# Fitting a minibinder to a bacterial PIN domain

A protein surface that mixes oily side chains with charged ones sets a binder a chemical problem. Covering the nonpolar groups is favorable, but any polar group stripped of its water needs a new partner. The site considered here, on a bacterial PIN domain-containing protein, is such a surface: mostly helical, with leucines and aromatic rings lying among acidic residues.

The target sequence, which may be one domain of the full protein, is: MIDTNAVIDYLGNKLPGAGMDFMNSVVDAVPNLSVITKIEVLDFNTPNEHYQLLIGFMNDVRVIDLTESIVEKCIEICKNHKTKLPDALIAATALVHGLTILTRNTKDFQSIAGLGYVNPYEL

The starting design, a 77-residue minibinder, is: SAQRRRAYRIGYSRAIESHEKLGLVDENGNPMESAELDRAFAQFIEEVDRRLDRGEDLSDEDMERILDRYVKPIEER

Backbone model:
């Protein structure tokens, strides 16, 4: 599951070469994004042509909506960790769906038990 | 499809790079206005969709070549 910064940098072609190759293979296989990531990517004040291209991309990936299971897991994470709410929702989504988080900021997730993560910037 | 997702990335990368540097030009090197940019990117996606619907296999280089027909960055000096 791709976090907000990683998807933005992938779309902008700003990952290191090995990271771009890895992300291409992930995106080729129908990537998973949290609905929180979709919101964060699309809430930027951007030119209309940027926005339309981002919308087109988001309509062709798997966006995972918030379910009761995800909300309950997020509440558990927030009670047991100092994780910010957007990151807690992303982590909860990944845990409920058995997904690994692709993120530059592995320190934001490393305290959460059972959560897998990979840094595509350091491959 | 995987190729459609790559087309959106290639278009977005072109738009971002050009906004950071100099702007965007048409095939003949003329500066483009916002409404022309919207149409040009839409035409790029439509052309990619037509080729994919015919069963063509487009590389990233093929997509960049198609995009160049509609939108080019101004060269940095």
């Amino acid at each position: 599951m791709i976090d907000t910064n990683a998807v933005i940098d992938y779309l902008g072609n700003k990952l290191p070469g090995a990271g771009m190759d890895f992300m291409n293979s992930v995106v080729d296989a129908v990537p998973n994004l949290s609905v929180i990531t979709k919101i964060e990517v699309l809430d930027f004040n951007t030119p209309n042509e940027h926005y339309q291209l981002l919308i087109g991309f988001m309509n062709d990936v798997r966006v995972i909506d918030l379910t009761e299971s995800i909300v309950e897991k997020c509440i558990e994470i927030c009670k047991n960790h100092k994780t910010k709410l957007p990151d807690a929702l992303i982590a909860a989504t990944a845990l409920v769906h058995g997904l690994t988080i692709l993120t530059r900021n592995t320190k934001d997730f490393q305290s959460i038990a059972g959560l897998g993560y990979v840094n595509p910037y350091e491959l | 499809s995987a190729q459609r997702r790559r087309a959106y990335r290639i278009g977005y990368s072109r738009a971002i790079e050009s906004h950071e540097k100099l702007g965007l030009v048409d095939e003949n090197g003329n500066p483009m206005e916002s409404a022309e940019l919207d149409r040009a990117f839409a035409q790029f996606i439509e052309e990619v969709d037509r080729r994919l619907d015919r069963g063509e296999d487009l590389s990233d280089e093929d997509m960049e070549r198609i995009l160049d027909r509609y939108v080019k960055p101004i060269e940095e000096r």

All structures and binding outcomes here are predicted from computed complexes, not measured. The binder meets the target mainly through its first helix, with support from its second. Each mutant is made from, and compared with, the working design, meaning the best one so far.

## 1. Arg6→Ser

Carrying Arg6→Ser, the binder is predicted to bind about as well as the starting design. Arg6, in the first helix, forms a salt bridge with target Asp28, whereas serine finds no lasting partner. Binder Ile45 also gains contact with target Leu53. The salt bridge appears dispensable here, but the change is not kept.

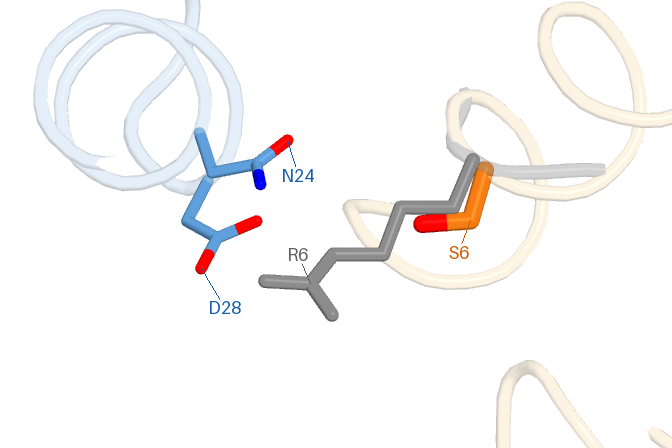
Arg6→Ser, with the old side chain in gray, the new one in orange, and target Asn24 and Asp28 in blue. These views use one predicted model apiece and draw its polar contacts as dashes; the text counts only contacts that most of the models share.

## 2. Arg5→Gln

Think of Arg5→Gln as a predicted downgrade to binding. From the first helix, Arg5 hydrogen-bonds to the target backbone at Val27, Asp28 and Asp60, pairs with the charge of Asp60, and lies against target Val27, Val30, Pro31 and Phe57. Shorter, uncharged glutamine probably cannot do all this, although the mutant has no reliable modeled position. Arg5 stays.

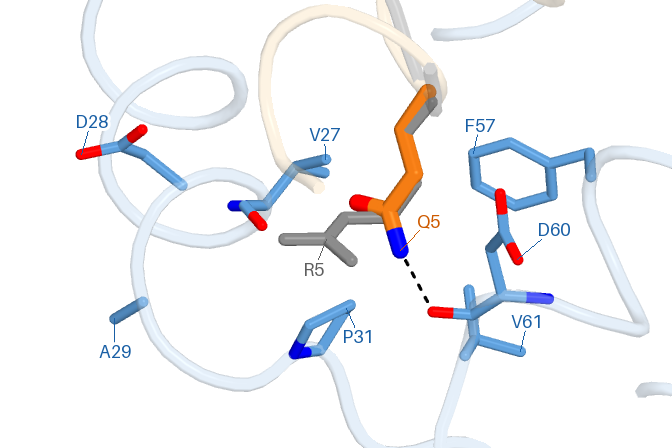
Arg5→Gln, with target residues including Val27, Asp28, Phe57 and Asp60.

## 3. Arg6→Tyr

The computed verdict on Arg6→Tyr is that it destabilizes binding. Tyrosine cannot form the salt bridge to target Asp28, but neither can the tolerated serine, so the bulky ring may be at fault. The complex is too uncertain to confirm this, and the change is dropped.

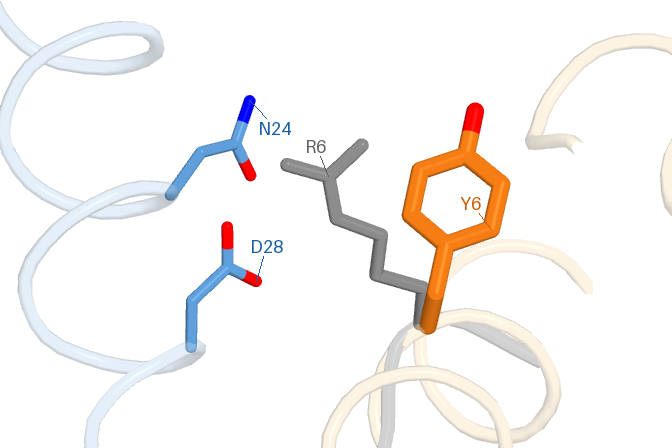
Arg6→Tyr, with target Asn24 and Asp28.

## 4. Ala2→Pro

With Ala2→Pro, predicted binding roughly matches that of the working design. Both residues rest against target Asp28. Proline is often tolerated at the beginning of a helix, as here, where its missing amide hydrogen is not needed for helical bonding. The working design keeps alanine.

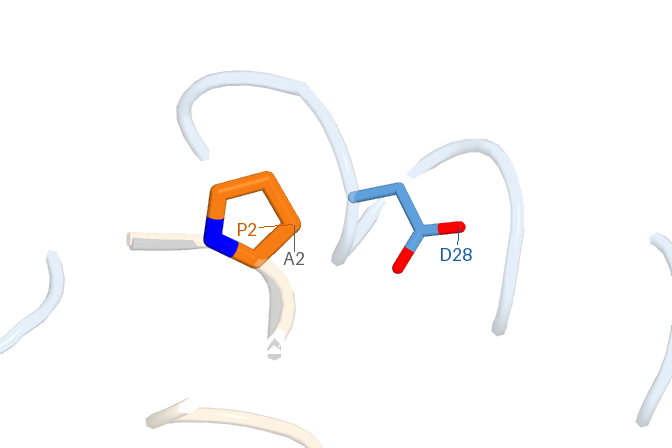
Ala2→Pro, with target Asp28.

## 5. Tyr12→Leu

Tyr12→Leu counts as a neutral change for predicted binding. Tyr12, in the first helix, touches target Leu11, Gly12, His50, Leu53 and Leu54, and leucine retains all but Gly12. Other contacts shift, including loss of the hydrogen bond from binder Arg9 to target Tyr10. Nonpolar bulk seems to matter more here than the hydroxyl. The change is not adopted.

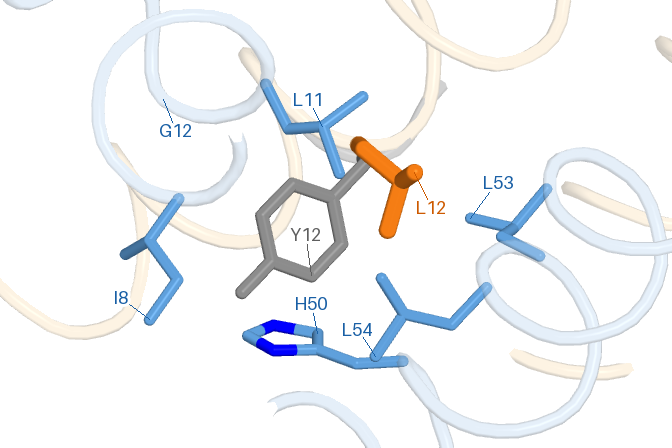
Tyr12→Leu, with target residues including Leu11, His50, Leu53 and Leu54.

## 6. Tyr12→Trp

For Tyr12→Trp, the predicted verdict is stabilization of binding. Tryptophan keeps the contacts with target Leu11, His50, Leu53 and Leu54, and exchanges Gly12 for Thr46. Binder Ile45 gains contact with target Leu53, while binder Ile16 leaves target His50. The larger ring plausibly covers this mostly nonpolar patch more fully. This mutant becomes the working design.

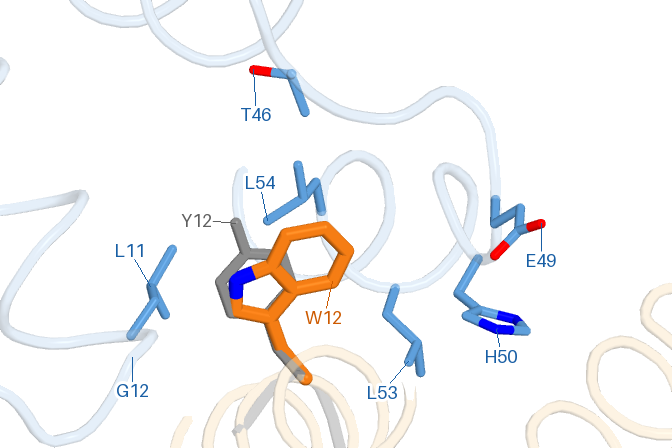
Tyr12→Trp, with target residues including Leu11, Thr46, His50 and Leu54.

## 7. Ala15→Glu and Ile45→Leu

Carrying Ala15→Glu and Ile45→Leu, the binder forms a weaker predicted interaction than the working design. In the first helix, glutamate keeps alanine's contact with target His50 and adds a hydrogen bond to its backbone. In the second, leucine meets target Leu53 as isoleucine does. Binder Trp12, however, loses target His50, which may outweigh the new bond. Neither change can be blamed individually, and neither is kept.

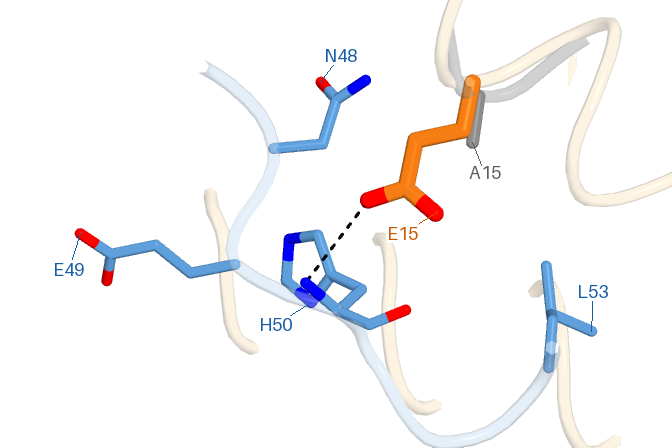
Ala15→Glu, with target Asn48, Glu49, His50 and Leu53.

## 8. Arg9→Lys

Arg9→Lys amounts to a downgrade in computed binding. Arg9, in the first helix, hydrogen-bonds to target Tyr10 and lies against Tyr10, Leu11 and Met20. Lysine bonds to target Asn13 instead and gives up Met20, while binder Trp12 loses target Leu53. Preserving the positive charge is apparently not enough, and lysine is rejected.

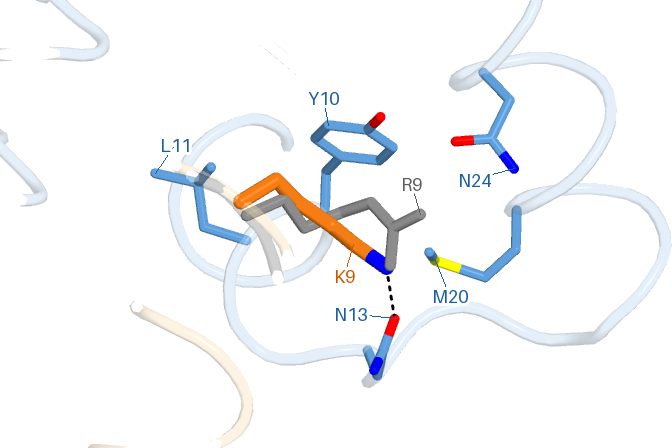
Arg9→Lys, with target residues including Tyr10, Leu11, Asn13 and Met20.

## 9. Arg5→Ala and Arg9→Tyr

The verdict on Arg5→Ala with Arg9→Tyr is a large predicted destabilization of binding. No dependable arrangement of the complex emerges. Alanine cannot reproduce the bonds from Arg5 to target Val27, Asp28 and Asp60, a likely cost, but replacing Arg9 beside target Tyr10 may also contribute. Both changes are discarded.

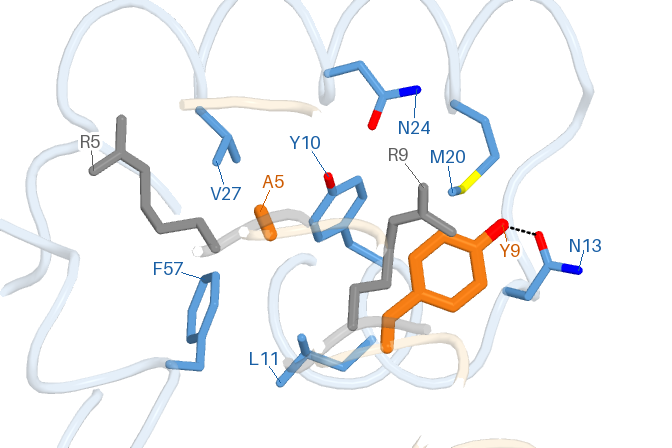
Arg5→Ala and Arg9→Tyr, with target residues including Tyr10, Leu11, Val27 and Phe57.

## 10. Arg9→Gln and Leu37→Ile

With Arg9→Gln and Leu37→Ile, the modeled interaction is weaker than that of the working design. Glutamine stays against target Tyr10 and Leu11 and bonds to the Tyr10 backbone, but loses Met20. Binder residue 37, in the second helix, moves from target His50 to Glu49, and binder Arg5 loses target Phe57. This mutant alone cannot apportion the loss, and it is set aside.

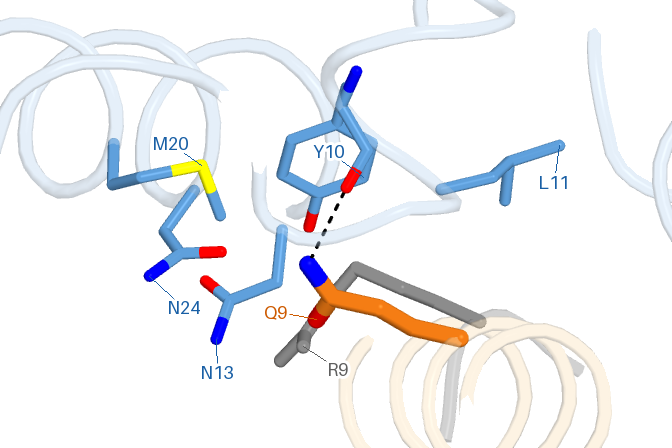
Arg9→Gln, with target residues including Tyr10, Leu11 and Met20.

## 11. Asp38→Glu and Ile45→Ala

Think of Asp38→Glu with Ile45→Ala as an expected downgrade to binding. In the working design, Asp38 of the second helix hydrogen-bonds to target His50; glutamate instead contacts target Glu49 and Gln52. Alanine lacks isoleucine's contact with target Leu53, which binder Trp12 also loses. Either the lost bonding or the reduced cover of Leu53 could be responsible. The pair is not retained.

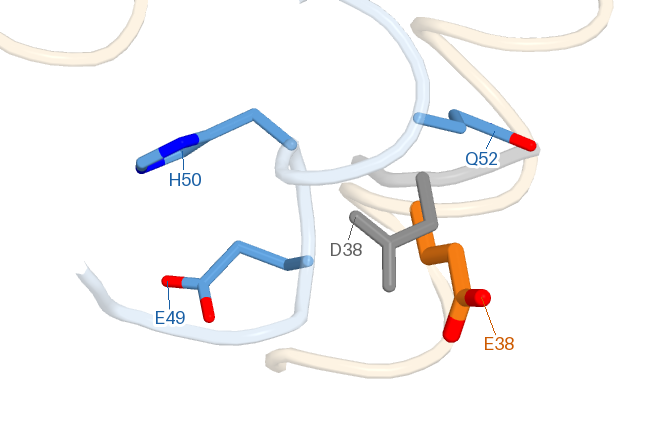
Asp38→Glu, with target Glu49, His50 and Gln52.

## 12. Ala15→Glu and Leu37→Met

Together, Ala15→Glu and Leu37→Met are predicted to destabilize binding. Both positions still touch target His50, but binder Trp12 no longer does. The same loss occurs in mutant 7, suggesting that Glu15 disturbs this packing, though neither mutant isolates it. The working design stands.

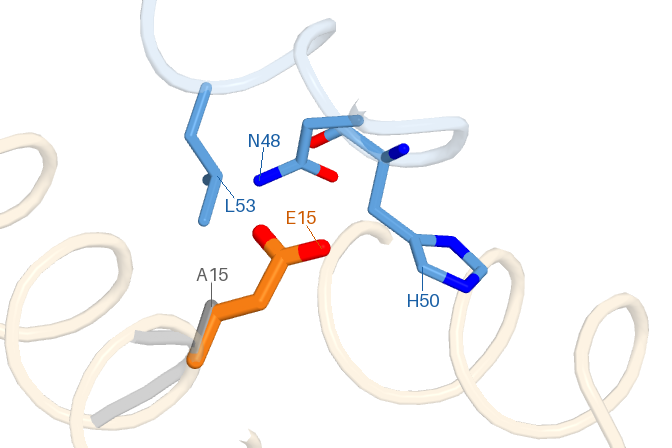
Ala15→Glu, with target Asn48, His50 and Leu53.

## 13. Arg9→Gln

Carrying Arg9→Gln alone, the binder forms a stronger predicted interaction than the working design. Glutamine again gives up target Met20, keeps Tyr10 and Leu11, and bonds to the Tyr10 backbone, a role that suits a neutral amide. Binder Arg6 trades its salt bridge for hydrogen bonds to target Tyr10 and Asn24. These gains may offset the bonds lost from binder Ser13 and Glu20 to target Leu11 and Lys14, respectively.

The comparison also points to Leu37→Ile as the costly change in mutant 10. Gln9 joins Trp12 in the working design.

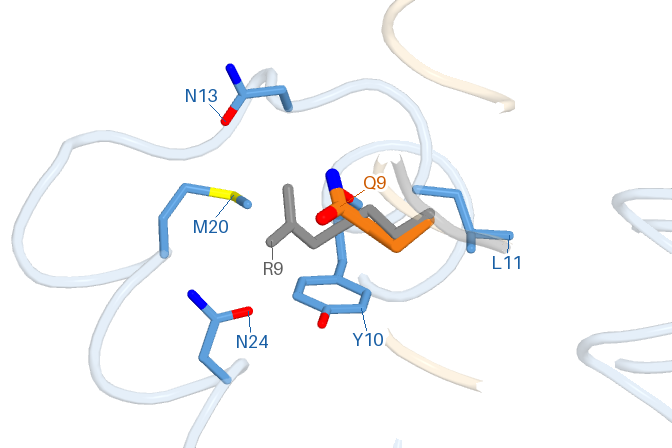
Arg9→Gln, with target residues including Tyr10, Leu11, Met20 and Asn24.

## 14. Leu37→Val and Phe41→His

Leu37→Val with Phe41→His is a downgrade to predicted binding. Both lie in the second helix. Before and after, residue 37 only grazes target His50 and residue 41 rests against it, so the contacts do not explain the loss. Neither change is carried forward.

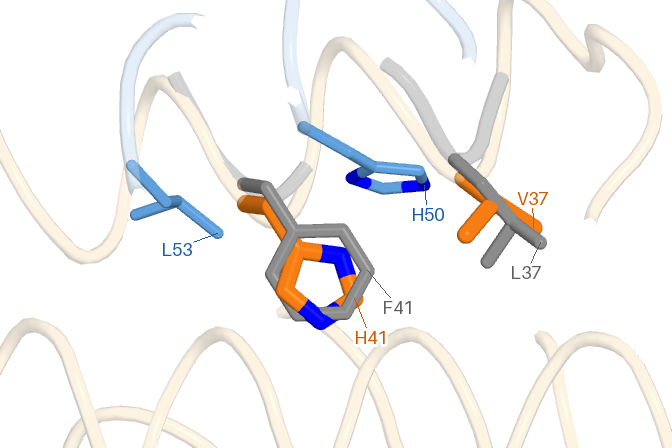
Phe41→His and Leu37→Val, with target His50 and Leu53.

## 15. Arg6→Val and Glu33→Gln

The computed verdict on Arg6→Val with Glu33→Gln is severe destabilization of binding. Arg6 now bonds to target Tyr10 and Asn24, while Glu33, in a binder loop, just brushes target Pro47. Valine's side chain cannot hydrogen-bond and is less suited to helices, but the mutant cannot be placed reliably and the two effects are not separated. It is rejected.

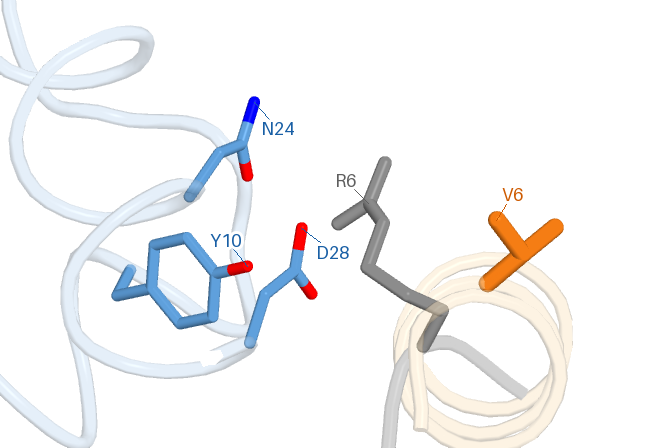
Arg6→Val, with target Tyr10, Asn24 and Asp28.

## 16. Gln9→Val and Glu20→Trp

With Gln9→Val and Glu20→Trp, predicted binding is far weaker than that of the working design. Valine removes the amide that bonds to the backbone of target Tyr10. Tryptophan adds bulk farther along the first helix, where Glu20 has no persistent target partner. Either could hurt, and the modeled complex is too uncertain to say more. Both are dropped.

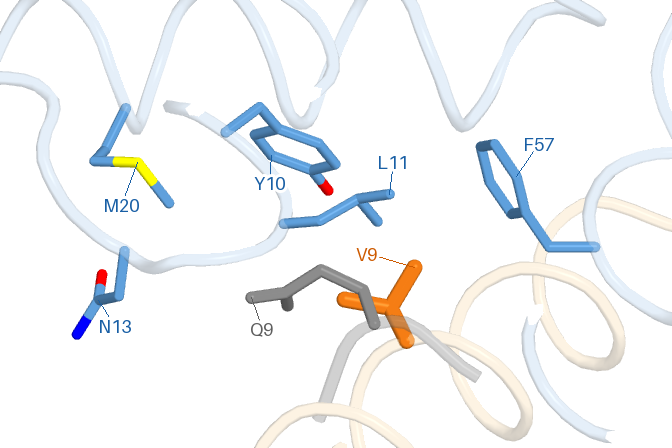
Gln9→Val, with target residues including Tyr10, Leu11 and Met20.

## 17. Arg5→Leu

Regard Arg5→Leu as a predicted downgrade to binding. Leucine still fits against target Val27, Phe57 and Asp60 and adds Pro31 and Val61, but the salt bridge and hydrogen bonds to the target backbone disappear. Binder Ser1 also loses its bond to target Asp60. Packing alone seems unable to replace arginine's charged, hydrogen-bonding tip, so Arg5 remains.

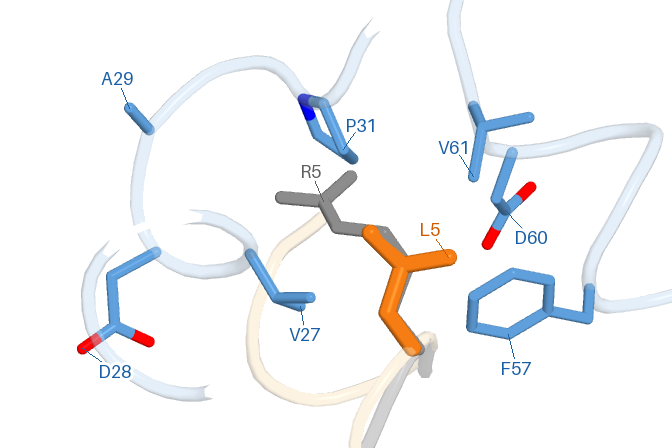
Arg5→Leu, with target residues including Val27, Pro31, Phe57 and Asp60.

## 18. Trp12→Tyr and Pro31→Phe

For Trp12→Tyr with Pro31→Phe, the predicted verdict is a large stabilization of binding. Tyrosine keeps target Leu11, His50 and Leu54, and exchanges Phe44 and Thr46 for Gly12 and Leu53. In the binder's loop, Pro31 touches target Pro47, whereas phenylalanine spans both Pro47 and His50. Binder His19 also gains contact with target Pro47 and a hydrogen bond to Glu49, although binder Arg6 loses its bond to target Tyr10.

Since mutant 6 favors tryptophan over tyrosine, Phe31 is a tempting explanation, but it is never tested alone and the changes may cooperate. Both are kept.

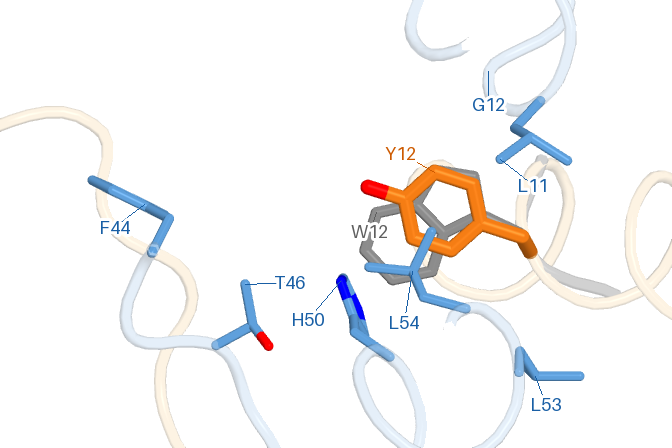
Trp12→Tyr, with target residues including Leu11, Phe44, Thr46, His50 and Leu53.

## What this target wants from a binder

The best design overall is mutant 18: SAQRRRAYQIGYSRAIESHEKLGLVDENGNFMESAELDRAFAQFIEEVDRRLDRGEDLSDEDMERILDRYVKPIEER

With tyrosine restored at position 12, it differs from the start only by Arg9→Gln and Pro31→Phe. Its predicted binding is far better, and its interface is modeled with confidence.

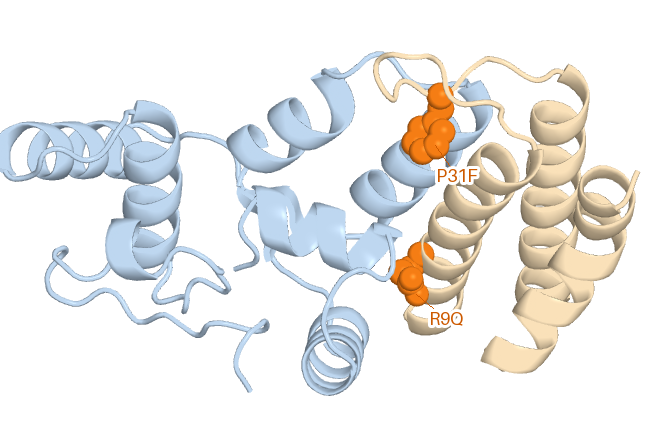
The final complex, with the target in pale blue, the binder in pale orange, and the changed side chains Gln9 and Phe31 as orange spheres.

Along the binder's first helix, the predictions favor arginine at position 5, to engage target Asp60 and nearby backbone, and glutamine at 9, to bond to the backbone of target Tyr10. They favor nonpolar bulk at 12, against target Leu11, Leu53 and Leu54, with tyrosine serving in the best design. Binder Tyr8, never varied, covers target Leu53, Gly56 and Phe57.

Elsewhere, the favored design sets aromatic Phe31 and hydrogen-bonding His19 against target Pro47 and His50. Its second helix offers polar Asp38 to target Asn48, and nonpolar Phe41 and Ile45 to target Leu53.

The predictions disfavor replacing binder Arg5, or introducing Tyr6, Lys9 or, alongside Gln9, Ile37. Less certainly, because the changes come in pairs, they disfavor Glu15, valine at 6 or 9, and smaller or more polar residues at 41 and 45.